# Designing a minibinder for a YdhG-like protein

The target is a YdhG-like domain-containing protein from Actinomycetes.

Target sequence: MATVDEFLDSLSPREHRAKLEEILNWVARTWPEMELVVKWNQPMFLHHGTFIIGFSAFPKNIAVAPEPALIDRMRGDIEASGYTTTQRLFRIGWTDPIDYSLLTRIIETQISEKATVTTLWRP

Starting minibinder: QSEKEYQEFLKKAEKLAEKMKKALKSGSKELEDKYLDEGWILKEDMSRKLPEEQSEEVYGVFMAAAQ

Folding the sequences together gives this model.
């Protein structure tokens, strides 16, 4: 579908592009073994073909998708960082600080729990 | 088989898009959360059952309402 640059270029205003670019670059640098792709108009990171985390742009926030099993277990931590949750997503407002410690715990938990998963989603 | 599933998912996406539009217009955060989660479920279901290009096309119908 689209490249990461095409996705970022579609964002308006420039502040939204900059914030999402910052997150994507940080994840890519920190876990260079993951593949960054754009599917369903959503940047997502894969590890050996399995989905680890995705980021979507909405008018009021970034929606972060680490799969609902992760949300269920970490909802308290996510909300303590100041982010609202649904059953499947949490929200980083465009003016909210990015909690990189939280993101690290989420991503490392997903990688560890899905170490043997080769399908896109958890079975 | 794939064409039947594509049409079934398309109907689901159109119905969900209408629900999401109404939730956004009414300002109900509870309905917005519910339909956003259902959109995610739809994406996961389609990714398992439809070719990628079809699943992305159908998901776009819902996302246009959520954007």
């Amino acid at each position: 579908m689209a490249t990461v640059d095409e996705f970022l270029d579609s964002l308006s205003p420039r502040e939204h592009r900059a914030k999402l670019e910052e997150i994507l670059n940080w994840v890519a640098r920190t876990w260079p073994e993951m593949e960054l792709v754009v599917k369903w108009n959503q940047p997502m990171f894969l590890h050996h073909g399995t989905f680890i985390i995705g980021f979507s742009a909405f008018p009021k926030n970034i929606a972060v998708a680490p799969e609902p099993a992760l949300i269920d277990r970490m909802r308290g931590d996510i909300e303590a960082s100041g982010y609202t949750t649904t059953q499947r997503l949490f929200r980083i407002g465009w003016t909210d600080p990015i909690d990189y410690s939280l993101l690290t715990r989420i991503i490392e938990t997903q990688i560890s729990e899905k170490a043997t998963v080769t399908t896109l989603w958890r079975p | 088989q794939s064409e039947k599933e594509y049409q079934e998912f398309l109907k689901k996406a159109e119905k969900l898009a209408e629900k999401m539009k109404k939730a956004l217009k009414s300002g109900s955060k509870e309905l917005e959360d519910k339909y956003l989660d259902e959109g995610w479920i739809l994406k996961e279901d389609m990714s398992r059952k439809l070719p990628e290009e079809q699943s992305e096309e159908v998901y776009g119908v819902f996302m246009a309402a959520a954007q």

All structures and binding outcomes here are computational predictions, and none has been measured.

## 1. Positions 44 and 56

Problem: The binder's Glu44 rests against target Trp121, while its Glu56 touches target Trp40 and hydrogen-bonds to that residue's backbone. What happens with glutamine in place of Glu44 and asparagine in place of Glu56?

Solution: This candidate is a better predicted binder, and both swaps are kept. Gln44 still meets target Trp121, and Asn56 retains the backbone bond. Neutral amides may suit these aromatic surroundings better than acids, though neither swap can be credited alone.

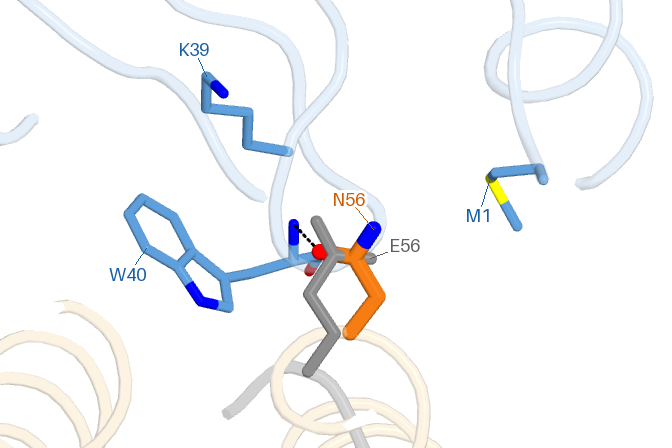
Asparagine in place of Glu56 near target Met1, Lys39 and Trp40, with the old side chain gray, the new one orange and target residues blue. Dashes in these pictures mark polar contacts in a single prediction; a bond that most other predictions lack is treated as absent in the text.

## 2. Positions 36, 40, 41 and 59

Problem: The binder's own Trp40 lies against target Phe51, Ala65, Arg88, Leu89 and Trp121. Its Leu36 meets target Phe58 and Leu89, Ile41 meets target Arg88, and Tyr59 meets target Trp40. What follows from phenylalanine in place of Leu36, tyrosine in place of Trp40, valine in place of Ile41 and phenylalanine in place of Tyr59?

Solution: The modelled interface deteriorates sharply, and no reliable binding arrangement emerges. Losing the broad tryptophan ring is a plausible cause, but four simultaneous swaps leave that open.

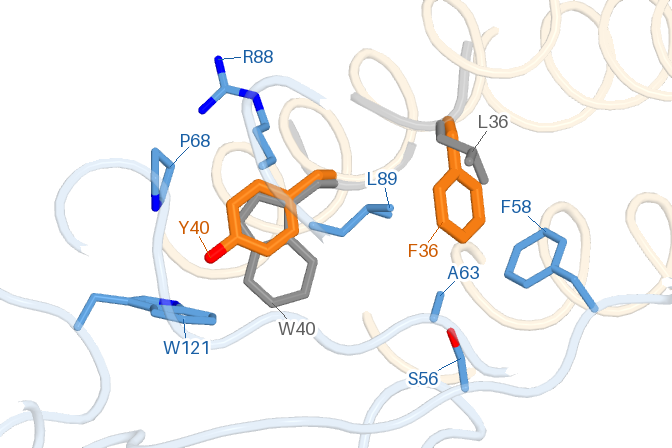
Tyrosine in place of binder Trp40 and phenylalanine in place of Leu36, with target Phe58, Arg88, Leu89 and Trp121.

## 3. Positions 56 and 63

Problem: Binder Asn56 bonds to the backbone of target Trp40, and Met63 leans on target Phe58. How does the design fare with leucine in place of both?

Solution: It is a much poorer predicted binder than the best design so far, and its placement is uncertain. Leucine's side chain cannot form hydrogen bonds, which may matter at position 56.

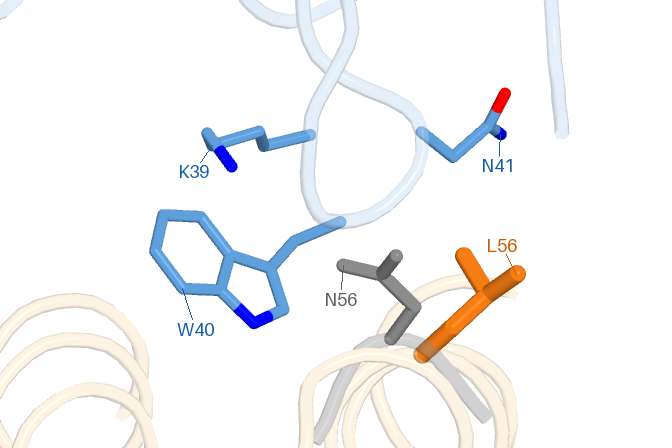
Leucine in place of Asn56, beside target Lys39, Trp40 and Asn41.

## 4. Positions 33 and 56

Problem: Binder Asp33 touches target Thr86 and forms a salt bridge with target Arg91, while Asn56 holds the target Trp40 backbone. What about glutamine in place of Asp33 and glycine in place of Asn56?

Solution: The pair is predicted to destabilize the complex greatly, leaving no trustworthy pose. Glutamine lacks the charge and glycine lacks a side chain, so both polar links are probably weakened. Glycine may also loosen the helix.

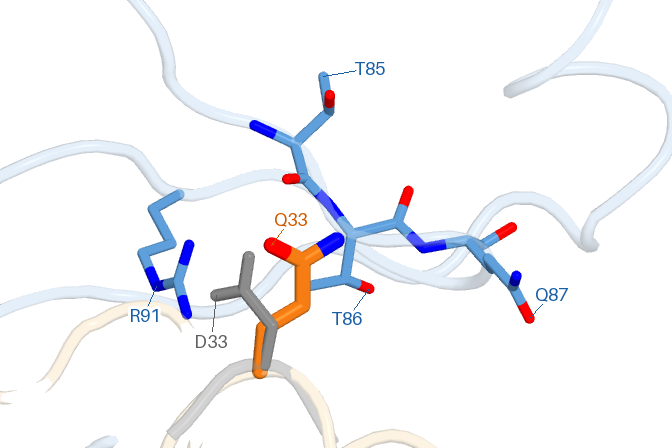
Glutamine in place of Asp33, overlaid on the earlier pose near target Thr86 and Arg91.

## 5. Positions 49 and 63

Problem: Binder Lys49 has no consistent target contact, and Met63, on the third helix, touches target Phe58. What do arginine in place of Lys49 and phenylalanine in place of Met63 do?

Solution: The modelled interface improves, and both swaps join the best design so far. Phe63 reaches target Asn41 as well as Phe58, while Arg49 makes no lasting contact. Broader packing by the ring is the likelier explanation, although it is not tested separately.

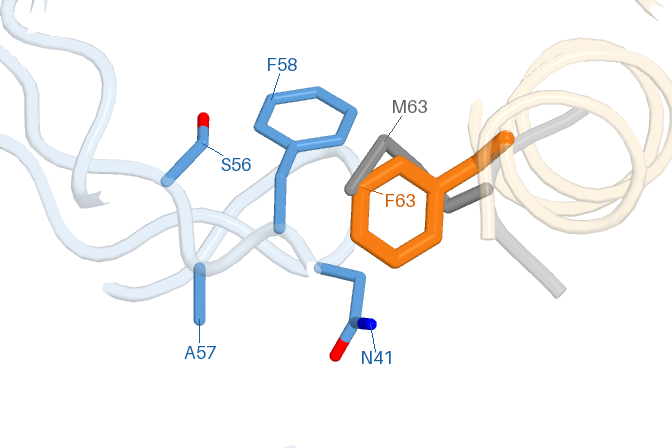
Phenylalanine in place of Met63, with target Asn41, Ala57 and Phe58.

## 6. Positions 29, 48, 52 and 63

Problem: Binder Lys29 sits near the similarly charged target Arg91, Arg48 grazes target Trp121, Glu52 meets target Lys39, and Phe63 covers target Asn41 and Phe58. What comes of glutamate in place of Lys29, asparagine in place of Arg48, arginine in place of Glu52 and serine in place of Phe63?

Solution: The result is a far poorer predicted binder. Arg52 only brushes target Lys39 and the other new residues make no regular contact, though binder Tyr59 gains a hydrogen bond to target Gln42. Lost aromatic packing and repulsion from the lysine could both contribute.

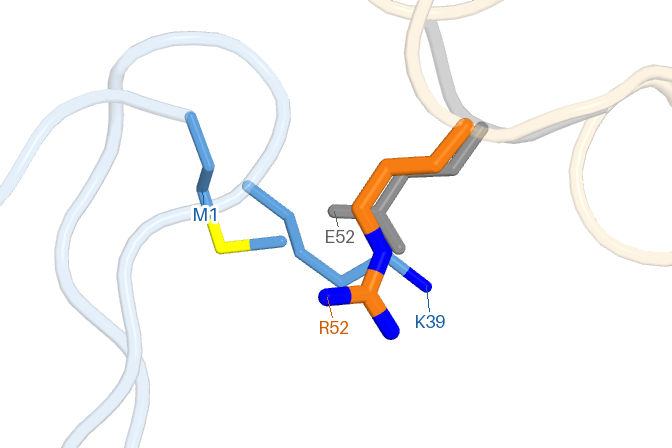
Arginine in place of Glu52, near target Met1 and Lys39.

## 7. Positions 33 and 36

Problem: Binder Asp33 engages target Thr86 and Arg91, and Leu36 rests on target Phe58. How does the complex respond to tyrosine in place of Asp33 and aspartate in place of Leu36?

Solution: These swaps are predicted to destabilize it severely, and the binder cannot be placed with confidence. Moving the acid one helical turn probably sacrifices both the original salt bridge and a hydrophobic contact.

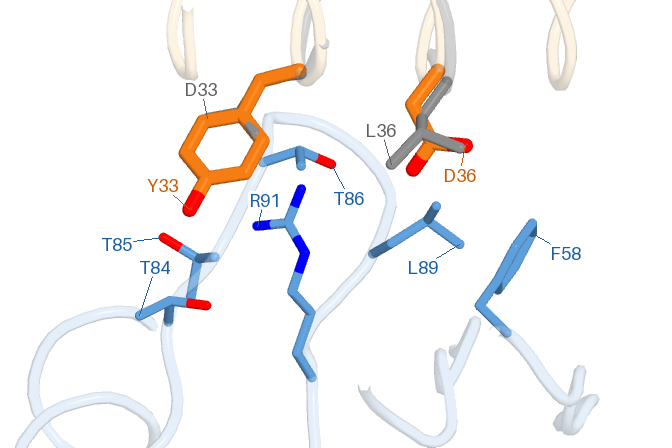
Aspartate in place of Leu36 and tyrosine in place of Asp33, overlaid on the earlier pose with target Phe58, Thr86 and Arg91.

## 8. Positions 36 and 55

Problem: Binder Leu36 touches target Phe58, and Ser55 hydrogen-bonds to target Trp40. What if the binder has serine in place of Leu36 and isoleucine in place of Ser55?

Solution: The modelled interface deteriorates greatly. Ser36 leaves target Phe58 and hydrogen-bonds to target Arg91, Ile55 touches target Trp40 without a hydrogen bond, and Glu52 loses target Lys39. Each site seems to prefer its earlier chemistry, though the effects cannot be separated.

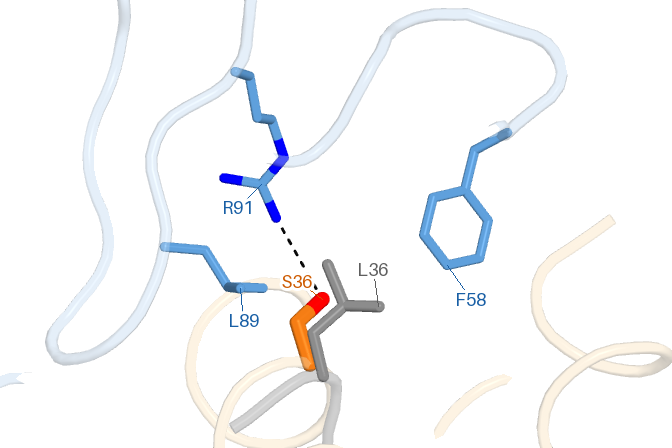
Serine in place of Leu36, with target Phe58, Leu89 and Arg91.

## 9. Positions 44 and 56

Problem: Binder Gln44 lies on target Trp121, and Asn56 bonds to the target Trp40 backbone. What is the effect of glutamate in place of Gln44 and glutamine in place of Asn56?

Solution: This candidate is a much poorer predicted binder, with no dependable pose. The restored charge or the longer amide could be responsible, but there are no reliable contacts to tell them apart.

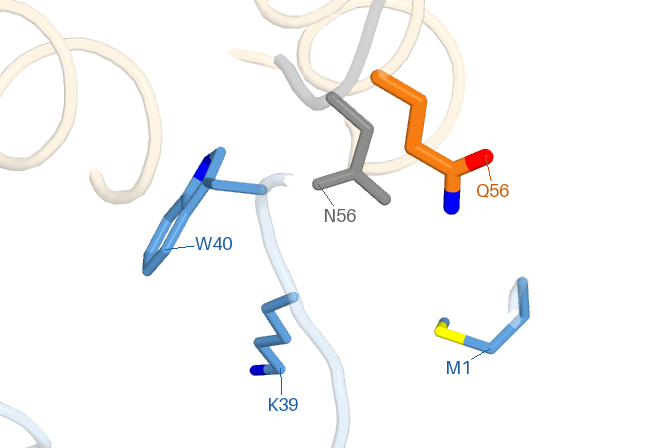
Glutamine in place of Asn56, overlaid on the earlier pose beside target Lys39 and Trp40.

## 10. Positions 47 and 56

Problem: Binder Ser47 touches target Trp40 and hydrogen-bonds to target Trp121, while Asn56 holds the target Trp40 backbone. How do glycine in place of Ser47 and glutamine in place of Asn56 fare?

Solution: Together they are predicted to destabilize the complex strongly, and its geometry is unresolved. Glycine removes a hydroxyl near both target tryptophans, a likely cost, although Gln56 may share the blame.

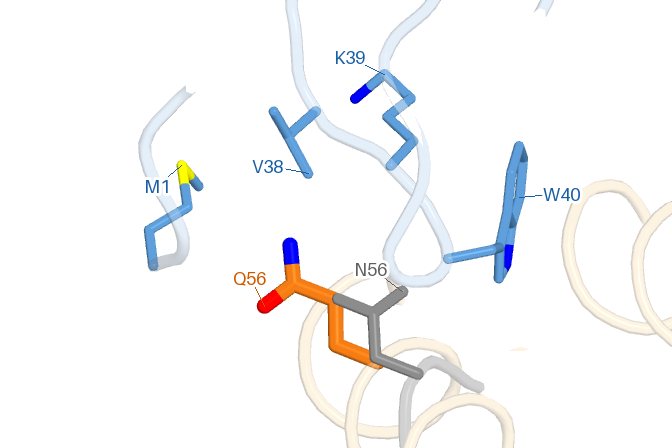
Glutamine in place of Asn56, near target Val38, Lys39 and Trp40.

## 11. Positions 37 and 56

Problem: Binder Asp37 hydrogen-bonds to target Thr86 and the backbone of target Gln87 and Arg88. Asn56 bonds to the target Trp40 backbone. What happens with isoleucine in place of Asp37 and tyrosine in place of Asn56?

Solution: The modelled interface deteriorates badly, with no convincing placement. Isoleucine cannot reproduce the aspartate's bonds to the target loop, and tyrosine may be too bulky at position 56.

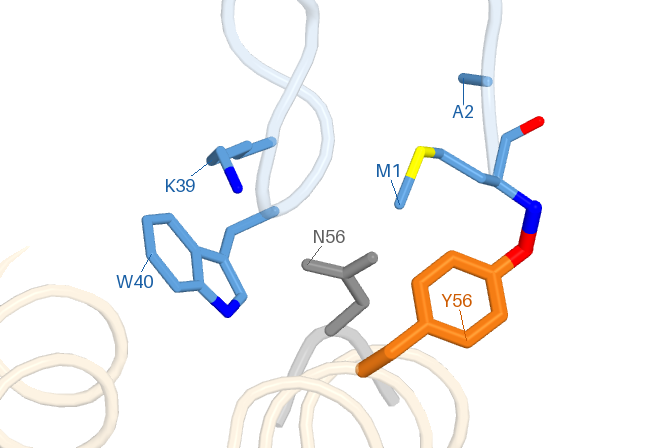
Tyrosine in place of Asn56, with target Met1, Lys39 and Trp40.

## 12. Positions 56 and 66

Problem: Binder Asn56 holds the target Trp40 backbone, and Ala66 touches target Phe58. What follows from glutamine in place of Asn56 and leucine in place of Ala66?

Solution: The candidate is a far poorer predicted binder. Gln56 keeps the backbone bond and lies against target Lys39 and Trp40. Leu66 touches target Phe58, but binder Phe63 no longer does, suggesting that the larger side chain displaces a useful neighbor. The glutamine may also carry a cost that its contacts do not reveal.

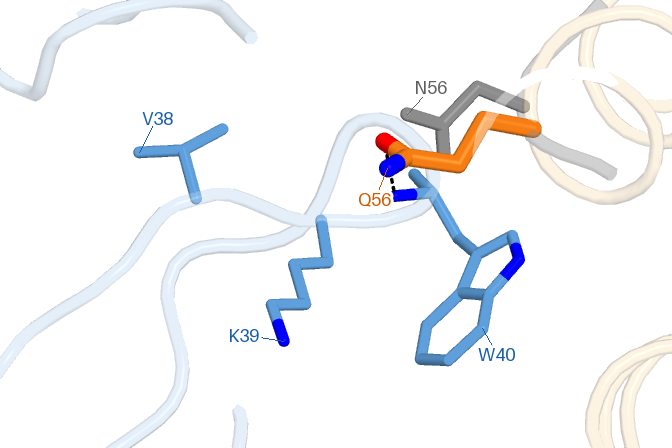
Glutamine in place of Asn56, beside target Val38, Lys39 and Trp40.

## 13. Positions 33, 52, 55 and 56

Problem: Binder Asp33 pairs with target Arg91, Glu52 touches target Lys39, and Ser55 and Asn56 hydrogen-bond to target Trp40. What about glutamate in place of Asp33, tyrosine in place of Glu52, tryptophan in place of Ser55 and phenylalanine in place of Asn56?

Solution: This combination is predicted to destabilize the complex greatly and yields no reliable structure. Three added aromatic side chains probably crowd a region that relies on polar contacts.

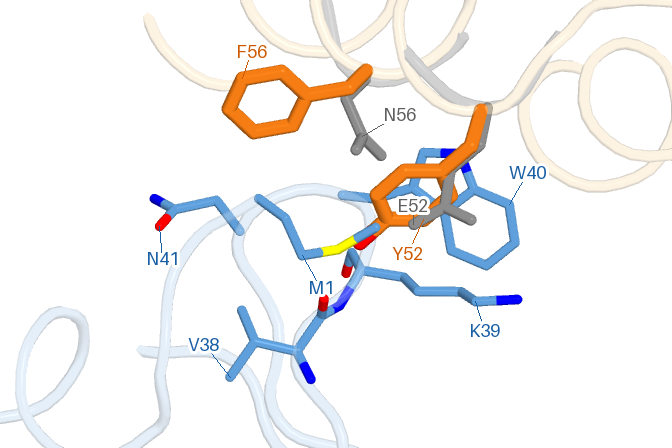
Tyrosine in place of Glu52 and phenylalanine in place of Asn56, overlaid on the earlier pose with target Lys39, Trp40 and Asn41.

## 14. Positions 33 and 59

Problem: Binder Asp33 meets target Thr86 and Arg91, while Tyr59 leans on target Trp40. What do tyrosine in place of Asp33 and tryptophan in place of Tyr59 bring?

Solution: They give a much poorer predicted binder whose position is uncertain. As in candidate 7, losing the salt bridge is a reasonable suspect, though the larger ring at position 59 may also interfere.

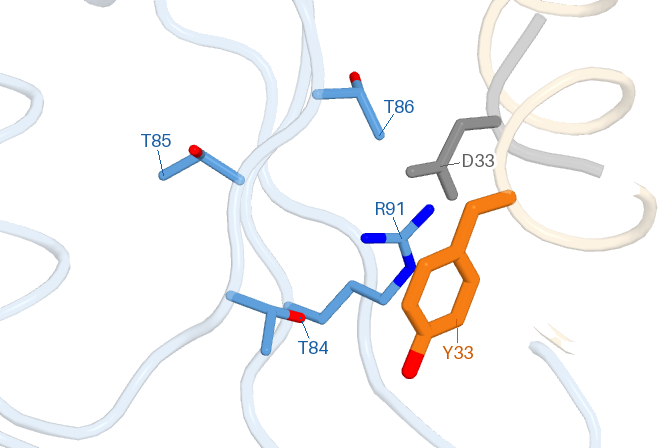
Tyrosine in place of Asp33, near target Thr84, Thr85, Thr86 and Arg91.

## 15. Positions 43 and 56

Problem: Binder Lys43 lies along target Trp40 and hydrogen-bonds to target Gln42, while Asn56 holds the target Trp40 backbone. What changes with alanine in place of Lys43 and serine in place of Asn56?

Solution: The modelled interface deteriorates steeply. Ala43 still touches target Trp40 but loses the Gln42 bond, and Ser56 scarcely reaches that tryptophan. Binder Ser55 loses its hydrogen bond, and binder Trp40 loses target Trp121. New packing by binder Arg48 and Tyr59 apparently cannot compensate.

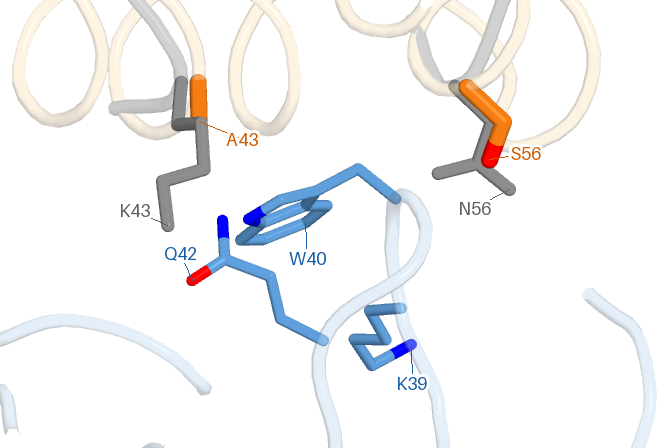
Alanine in place of Lys43 and serine in place of Asn56, with target Lys39, Trp40 and Gln42.

## 16. Positions 1, 2, 41 and 61

Problem: Binder Ile41 touches target Arg88, whereas Gln1, Ser2 and Val61 have no consistent target contact. What comes of serine in place of Gln1, isoleucine in place of Ser2, valine in place of Ile41 and isoleucine in place of Val61?

Solution: The set is predicted to stabilize the complex, and all four swaps are carried forward. Val41 still touches target Arg88 and the others remain unengaged, so the contacts do not explain the gain.

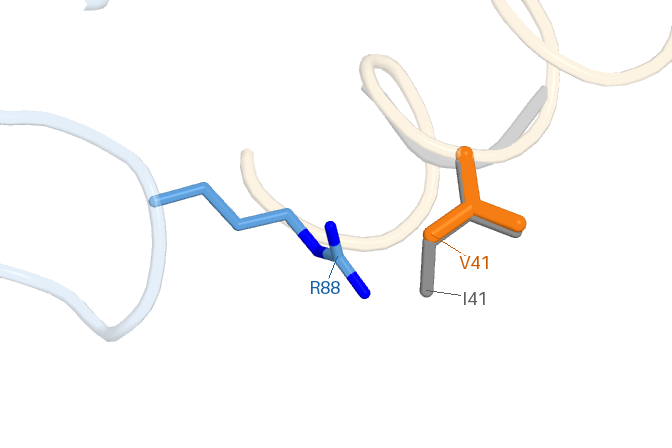
Valine in place of Ile41, beside target Arg88.

## 17. Positions 36 and 56

Problem: Binder Leu36 rests on target Phe58, and Asn56 touches target Trp40 and bonds to its backbone. How does the design fare with tryptophan in place of Leu36 and phenylalanine in place of Asn56?

Solution: It is a far poorer predicted binder than the best design so far, without a credible pose. Phenylalanine cannot supply the hydrogen bond, and tryptophan may overfill the leucine's space.

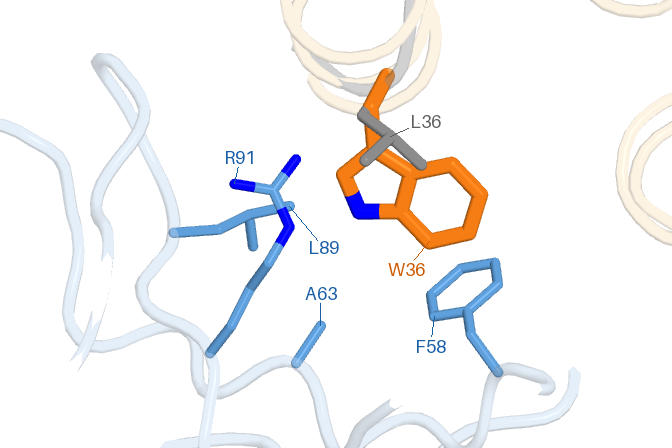
Tryptophan in place of Leu36, overlaid on the earlier pose with target Phe58, Leu89 and Arg91.

## 18. Positions 33 and 37

Problem: Binder Asp33 pairs with target Arg91, and Asp37 hydrogen-bonds to the target loop from Thr86 to Arg88. What results from alanine in place of Asp33 and glutamate in place of Asp37?

Solution: The swaps are predicted to destabilize the complex severely, leaving the arrangement unclear. Alanine cannot form the salt bridge, and glutamate, despite keeping the charge, may be too long for the loop's bonding geometry.

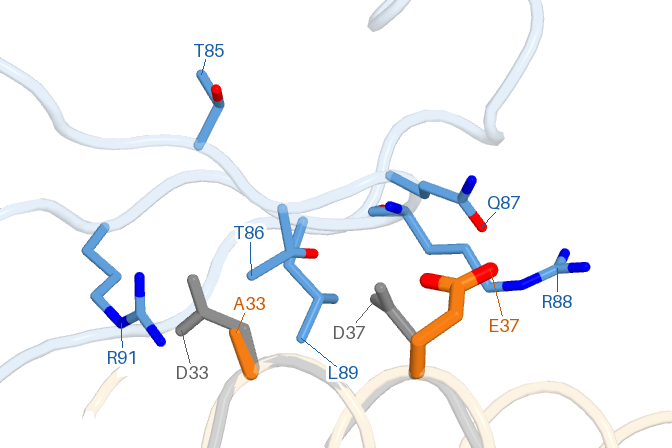
Glutamate in place of Asp37 and alanine in place of Asp33, overlaid on the earlier pose with target Thr86, Gln87, Arg88 and Arg91.

## 19. Positions 48 and 63

Problem: Binder Arg48 grazes target Trp121, and Phe63 covers target Asn41 and Phe58. What happens with lysine in place of Arg48 and alanine in place of Phe63?

Solution: The modelled interface deteriorates, so neither swap is kept. Lys48 makes the same glancing contact, while Ala63 loses touch with the target. The missing ring probably outweighs a new hydrogen bond from binder Gln67 to the target Ala57 backbone.

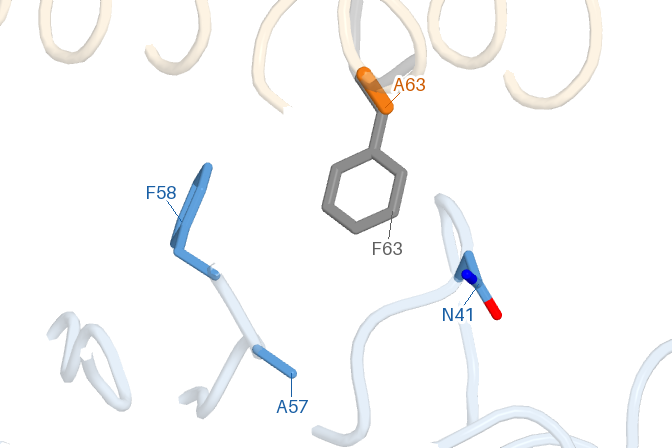
Alanine in place of Phe63, near target Asn41, Ala57 and Phe58.

## What this target wants

The best design overall is candidate 16, which also carries the swaps of candidates 1 and 5. It is a far better predicted binder than the starting design, with a confidently modelled interface.

Final sequence: SIEKEYQEFLKKAEKLAEKMKKALKSGSKELEDKYLDEGWVLKQDMSRRLPEEQSNEVYGIFFAAAQ

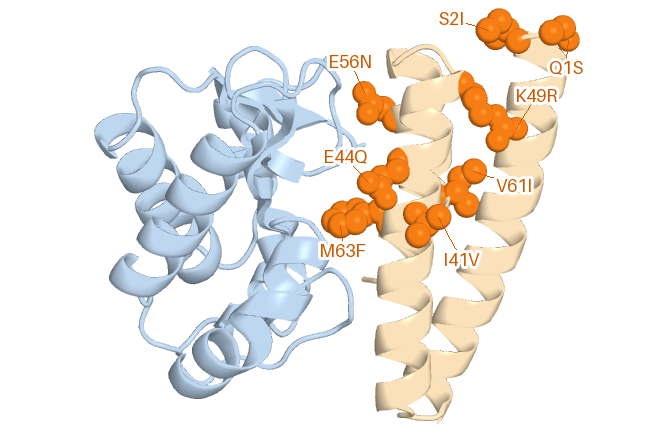
The final complex, with the target pale blue, the binder pale orange and side chains that differ from the start as orange spheres.

Every candidate combines swaps, so preferences at single positions are inferences. On the binder's second helix, the predictions favor short acids: Asp33 for target Arg91, and Asp37 for the target loop from Thr86 to Arg88. Beside them, binder Trp40 offers a broad ring to target Phe51, Ala65, Arg88, Leu89 and Trp121. Target Phe58 appears best served by a medium hydrophobic residue at binder position 36, an aromatic ring at 63 and a small residue at 66.

Around target Trp40, Gln42 and Trp121, the predictions favor the binder's Tyr59 ring together with the polar side chains of Lys43, Gln44, Ser47, Ser55 and Asn56. Binder Glu52 adds an opposite charge for target Lys39. The predictions argue against removing these acids, shrinking position 63, or trading small hydrogen-bonding residues for glycine or bulky hydrophobic ones. Asn56 deserves particular caution, since every candidate that replaces it is a much poorer predicted binder.